# Side-chain replacements in a minibinder against a tyrosine recombinase domain

The target is a Tyr recombinase domain-containing protein from Pseudomonadota, possibly a single domain of it: METQNANGMGCRVPWNKGKLTGQTPPLKLPEIWAIRTRLQIASNVRELAMFNLAIDSKLRACDLTRLRVQDICHGNHVGSRAIVMPQKTQRSVQFEITEHTRQSVEAWIAARHLKSADYLFPSRIHTSQHLSTRQYARLVHRWVASIGLDDTA

The starting binder has 70 residues: ELKELFREFIELLSEYPDMAKEYWKEIRAIFKEIIEIAKNSGGKYSKILYKVMKVLKKNFKKDIKEEEKQ

Computed backbone of the complex, before any changes:
């Protein structure tokens, strides 16, 4: 039986909220800054782009992991806003792309030499496929663990 | 160069004391970890610390700019 703890906005938002969907949990600005900074120090271009885009877009894991370069780029440049079509609703969703996200996503596209029709986050094993939602959830777990938030029971 | 970068970062924190206070836990945690890594690197301490200082300052400035937009 899947149940989620309802936290009444007390001192902490439960980390496991959104775990089943793979969405990034509600993080405070210093925590977002810290994850971003640690990924930059480690030179993890892929995860930095992924994290920043997850924060800006608030897309579900299934929609984030299926993005293609053309969904956020026009030509060789990431725009200041993106319009994407979620898989289930058939209605577009818009979100702003911050400078953190634009810079990191452009760096990732350049480093991986991704083309317009490519998945933005290809699977490392089967590069013609996109990153799975399960693998994305593991990345989210690692990011949150890196700043001392325990997401295990 | 490391001394100058460190001084510039401290000045930046002093100009934005409320944000510096909010971010201090994470700033300190990152420095503590980097010092640990530098100890294990066989003496490349100042080069590692210089890189970390550049990233910290740059990203803190970006968050300042985002806050000022609001």

The site is largely helical, comprising the target's surface from Leu29 to Ser43 together with His100, Gln103 and Ile147. The binder meets it with its second helix, including Tyr23, Glu26, Ile30 and Glu33, and its third, including Val52, Val55, Asn59, Lys62 and Asp63. All structures and binding effects here come from computation, not measurement. Each mutant is made from, and compared with, the best design so far, called the reference. Replacements always concern the binder.

## Lysine 62 to leucine

The lysine 62 to leucine mutant is predicted to bind far worse. Lys62, in the third helix, lies against target His100 and hydrogen-bonds to Gln103. Leucine is shorter and cannot form that bond. It keeps no stable contact, and the binder docks differently.

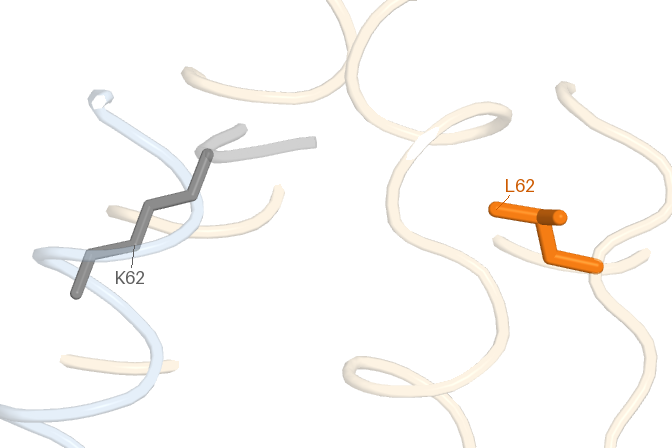
Lysine 62 to leucine, with the old side chain gray and the new orange; target residues, otherwise blue, are too distant to appear. Dashes in these pictures mark polar contacts in a single prediction; the text counts only contacts that most of the models share.

## Glutamate 26 to methionine

Once glutamate 26 is changed to methionine, predicted binding becomes much weaker. In the second helix, Glu26 rests on target Pro30, Trp33 and Ala34, whereas methionine meets Leu29 and Trp33 in an altered pose. Hydrophobicity alone apparently does not suffice here.

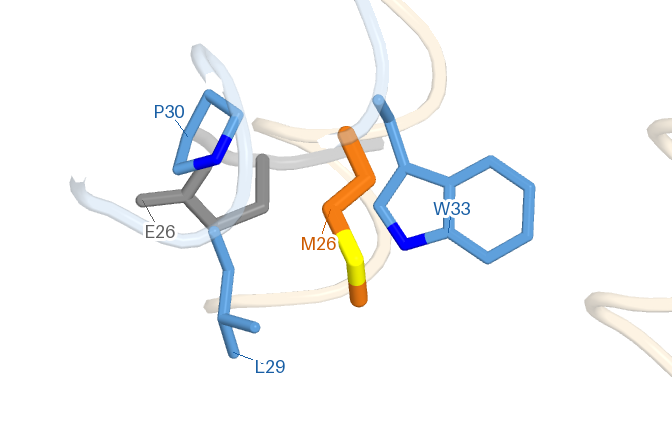
Glutamate 26 to methionine, with target Leu29, Pro30 and Trp33.

## Aspartate 63 to arginine

In terms of predicted binding, aspartate 63 to arginine leaves the binder far inferior to the reference. Asp63, in the third helix, contacts target Trp33, but the mutant cannot be placed reliably. A long, positive side chain may be a poor fit near target Arg36.

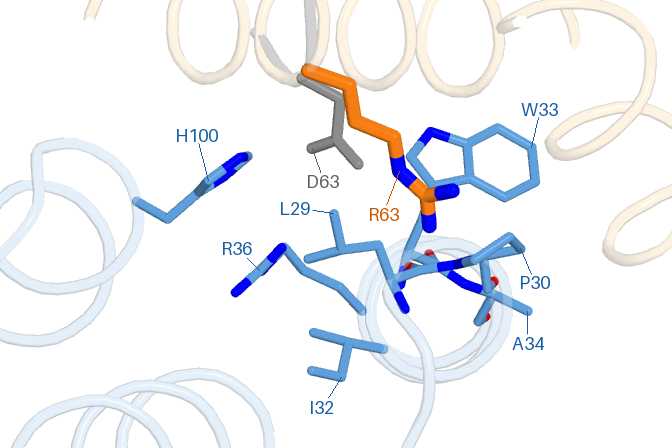
Aspartate 63 to arginine, overlaid on the reference pose near target Trp33 and Arg36.

## Aspartate at 22, arginine at 26 and tyrosine at 33

Introduced together, glutamate 22 to aspartate, glutamate 26 to arginine and glutamate 33 to tyrosine severely impair modelled binding. These second-helix glutamates respectively graze target Pro30, rest beside Trp33 and form a salt bridge with Arg38. No dependable pose remains. Losing negative charge near Arg38 may contribute, although the effects cannot be separated.

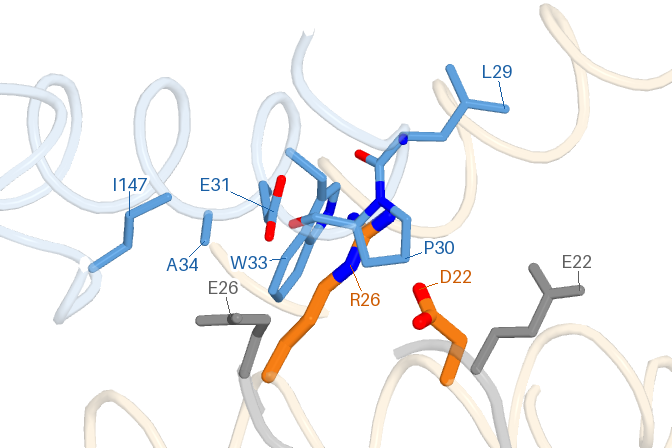
Glutamate 22 to aspartate and glutamate 26 to arginine, overlaid on the reference pose near target Pro30 and Trp33.

## Leucine at 26, valine at 30 and asparagine at 63

Here glutamate 26 to leucine, isoleucine 30 to valine and aspartate 63 to asparagine are examined. Predicted binding is greatly diminished, with no trustworthy pose. All three original residues touch target Trp33, and Ile30 also reaches Thr37 and Arg38. Removing two charges and shortening a central side chain may jointly undermine this patch.

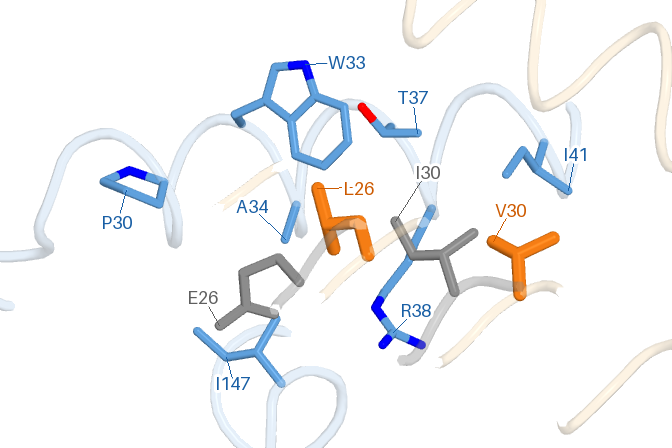
Glutamate 26 to leucine and isoleucine 30 to valine, overlaid on the reference pose near target Trp33, Thr37 and Arg38.

## Aspartate at 26, phenylalanine at 62 and aspartate at 67

The mutant combining glutamate 26 to aspartate, lysine 62 to phenylalanine and glutamate 67 to aspartate is expected to bind far less strongly. Its placement is uncertain. Asp26 keeps the charge but has less reach toward target Pro30 and Ala34, and Phe62 cannot hydrogen-bond to Gln103. Glu67 only brushes target Leu29.

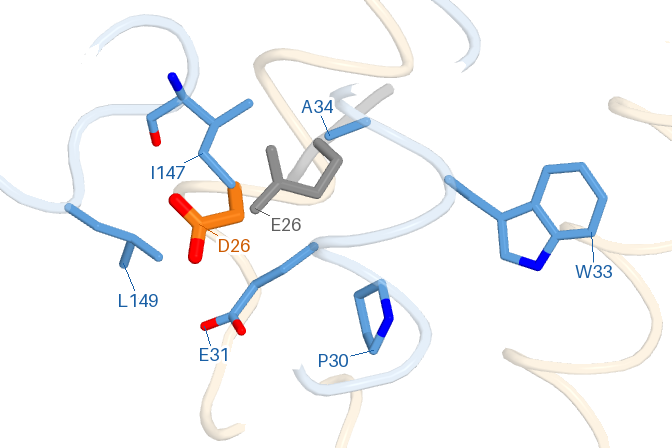
Glutamate 26 to aspartate, with target Pro30, Trp33 and Ala34.

## Valine at 23, isoleucine at 33 and alanine at 55

The mutant with tyrosine 23 to valine, glutamate 33 to isoleucine and valine 55 to alanine binds far worse in the model, and lacks a credible pose. It gives up a ring against target Pro30 and Trp33, the salt bridge to Arg38, and bulk against Thr37, Gln40 and Ile41. Any of these losses could be responsible.

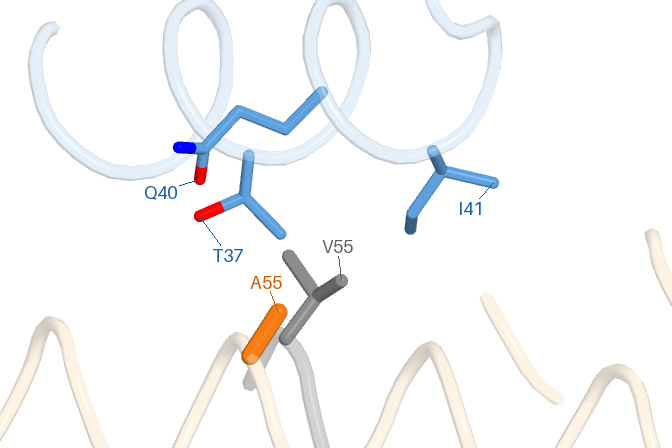
Valine 55 to alanine, overlaid on the reference pose near target Thr37, Gln40 and Ile41.

## Glutamate 67 to aspartate

With glutamate 67 changed to aspartate, predicted binding is neither clearly tighter nor weaker, and the reference stands. A marginal contact with target Leu29 disappears, so this end of the third helix seems peripheral. The earlier triple mutant containing Asp67 therefore probably suffers from its replacements at 26 or 62.

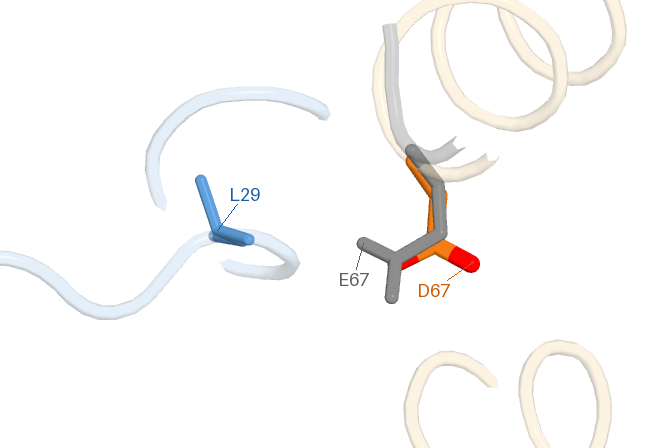
Glutamate 67 to aspartate, with target Leu29.

## Valine 55 to lysine

Valine 55 to lysine makes the binder far inferior to the reference in predicted binding. Val55 fits against target Thr37, Gln40 and Ile41, and no reliable pose is found with lysine. Partly burying an unpaired charge on this uncharged patch is presumably costly.

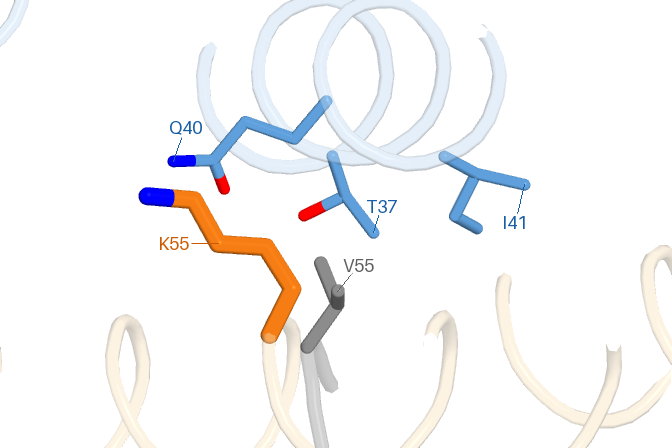
Valine 55 to lysine, overlaid on the reference pose near target Thr37, Gln40 and Ile41.

## Alanine 29 to threonine

When introduced into this binder, alanine 29 to threonine impairs computed binding. Both residues merely skim target Arg38, so the contacts do not explain the loss. Threonine's lower helix propensity might unsettle the second helix.

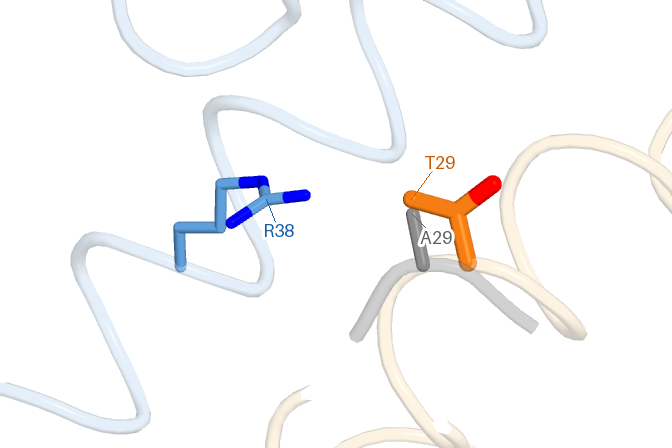
Alanine 29 to threonine, with target Arg38.

## Valine 52 to alanine

Here valine 52 to alanine is examined. Predicted binding is enhanced, and this mutant becomes the reference. Alanine retains the third helix's contact with target Ile41. Elsewhere, binder Glu22 settles on target Pro30, while binder Glu26 gains a salt bridge to Arg38 and binder Glu33 packs against that arginine. The smaller side chain plausibly lets the helices seat more snugly.

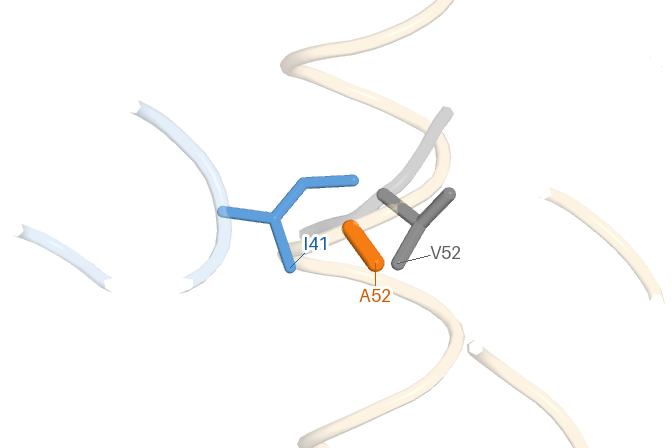
Valine 52 to alanine, with target Ile41.

## Histidine at 26, methionine at 37 and valine at 67

The mutant combining glutamate 26 to histidine, isoleucine 37 to methionine and glutamate 67 to valine probably binds about as strongly, by prediction, and is not carried forward. His26 preserves the packing on target Pro30, Trp33 and Ala34, losing the Arg38 salt bridge but also a like-charge approach to Glu31. Met37 newly reaches target Ile41, and Val67 grazes Leu29. Binder Asp63 gains contact with target Leu29 as binder Glu22 leaves Pro30. Gains and losses may cancel.

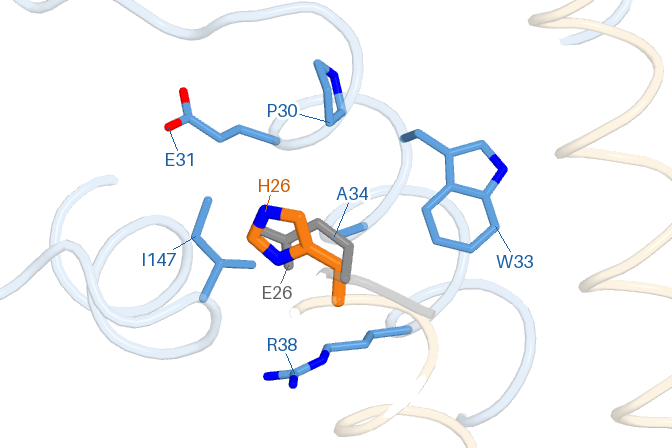
Glutamate 26 to histidine, with target Glu31, Trp33 and Arg38.

## Aspartate at 22, glycine at 52 and alanine at 55

The mutant with glutamate 22 to aspartate, alanine 52 to glycine and valine 55 to alanine is predicted to bind far worse, with no secure pose. All three replacements shorten residues that contact the target, at Pro30, Ile41, and Gln40 and Ile41 respectively. Too little may remain to cover Ile41, and glycine can also destabilize a helix.

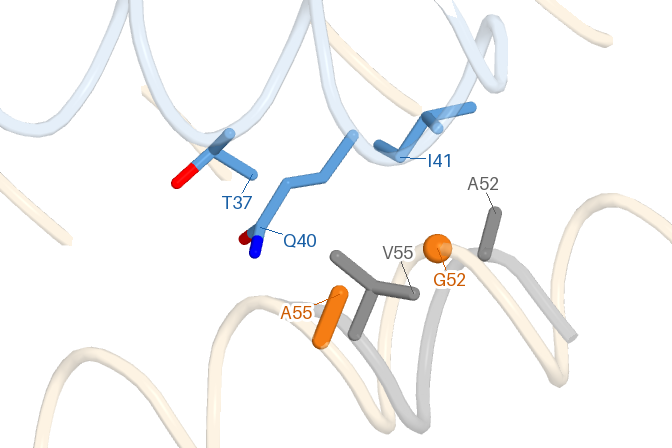
Alanine 52 to glycine and valine 55 to alanine, overlaid on the reference pose near target Gln40 and Ile41.

## Asparagine 59 to glutamine

Once asparagine 59 is changed to glutamine, modelled binding becomes much weaker. From the third helix, Asn59 lies against target Trp33, makes a backbone hydrogen bond with it, and also bonds to Thr37 and Gln40. The mutant has no convincing pose. One extra methylene probably pushes the amide out of register with its partners.

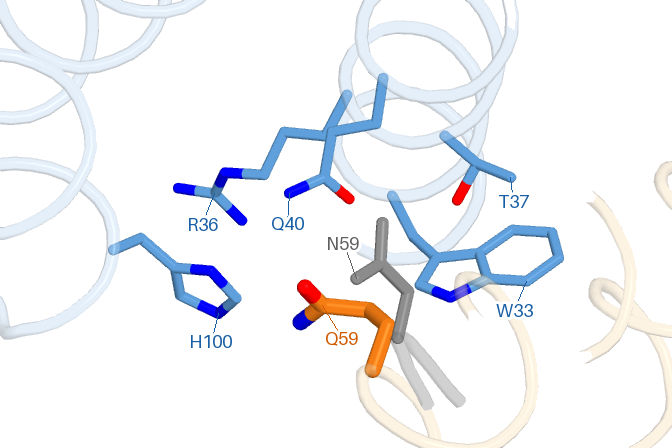
Asparagine 59 to glutamine, overlaid on the reference pose near target Trp33, Thr37 and Gln40.

## Glutamate at 29, valine at 30 and tryptophan at 60

Together, alanine 29 to glutamate, isoleucine 30 to valine and phenylalanine 60 to tryptophan make the binder inferior to the reference in predicted binding. Glu29 still only skims target Arg38. Val30 keeps target Trp33 and Ala34 but loses Thr37 and Arg38, and Trp60 hardly meets the Trp33 ring that Phe60 packs against. Binder Tyr23 gains target Leu29, while binder Glu26 trades its salt bridge for contact with target Glu31. Looser central packing is a likely cause.

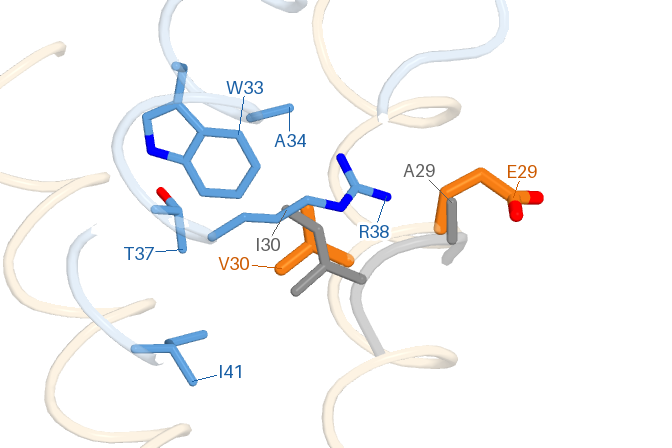
Alanine 29 to glutamate and isoleucine 30 to valine, with target Trp33, Thr37 and Arg38.

## Asparagine at 1, histidine at 16 and isoleucine at 55

Introduced together, glutamate 1 to asparagine, tyrosine 16 to histidine and valine 55 to isoleucine improve predicted binding, giving a new reference. Positions 1 and 16 lie in loops without lasting target contact. Ile55, like valine, meets target Gln40 and Ile41. Its added carbon may fill that space better, but no mutant isolates this effect.

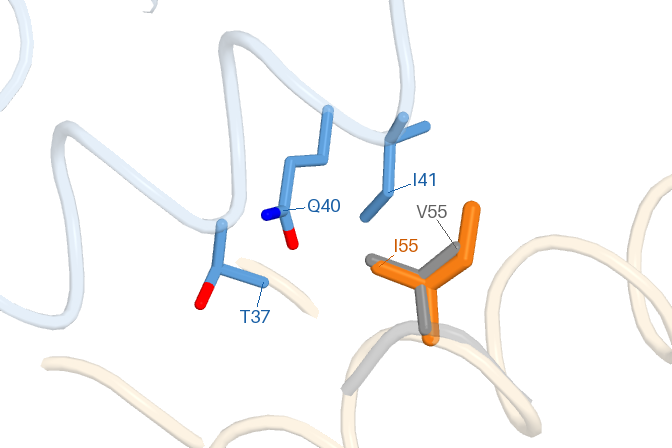
Valine 55 to isoleucine, with target Thr37, Gln40 and Ile41.

## The resulting design and what the target favors

The best design carries Asn1, His16, Ala52 and Ile55. It has a confidently modelled interface and is predicted to bind far better than the starting binder.

Its sequence is: NLKELFREFIELLSEHPDMAKEYWKEIRAIFKEIIEIAKNSGGKYSKILYKAMKILKKNFKKDIKEEEKQ

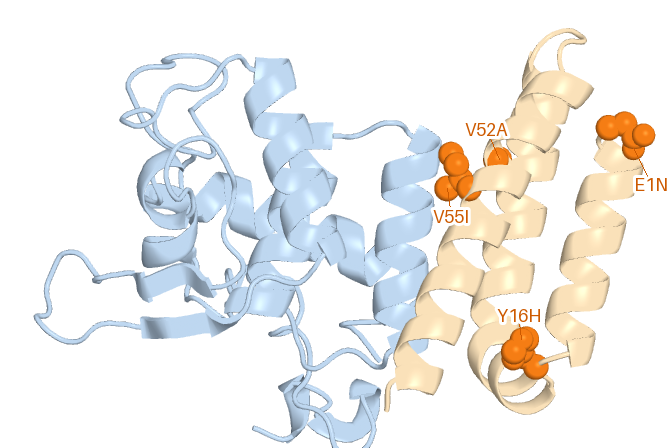
The final complex, with the target pale blue, the binder pale orange and the replaced side chains as orange spheres.

The predictions favor a binder that surrounds target Trp33, using the hydrophobic Tyr23, Ile27, Ile30, Leu56 and Phe60 together with Asp63. Asparagine at 59 appears to have the length needed to hydrogen-bond with target Thr37 and Gln40. Glutamates at 26 and 33 pair with target Arg38, although histidine at 26 is tolerated in one combination. Against target Ile41, the preferred arrangement is a small alanine at 52 beside a branched hydrophobic residue at 55, and lysine suits position 62 beside target His100.

The predictions argue against lysine at 55, glutamine at 59, arginine at 63, threonine at 29, and the hydrophobic residues tried at 26 and 62. Shortening 30 or 55, or reducing 52 to glycine, also looks unfavorable, though that evidence comes only from combined replacements.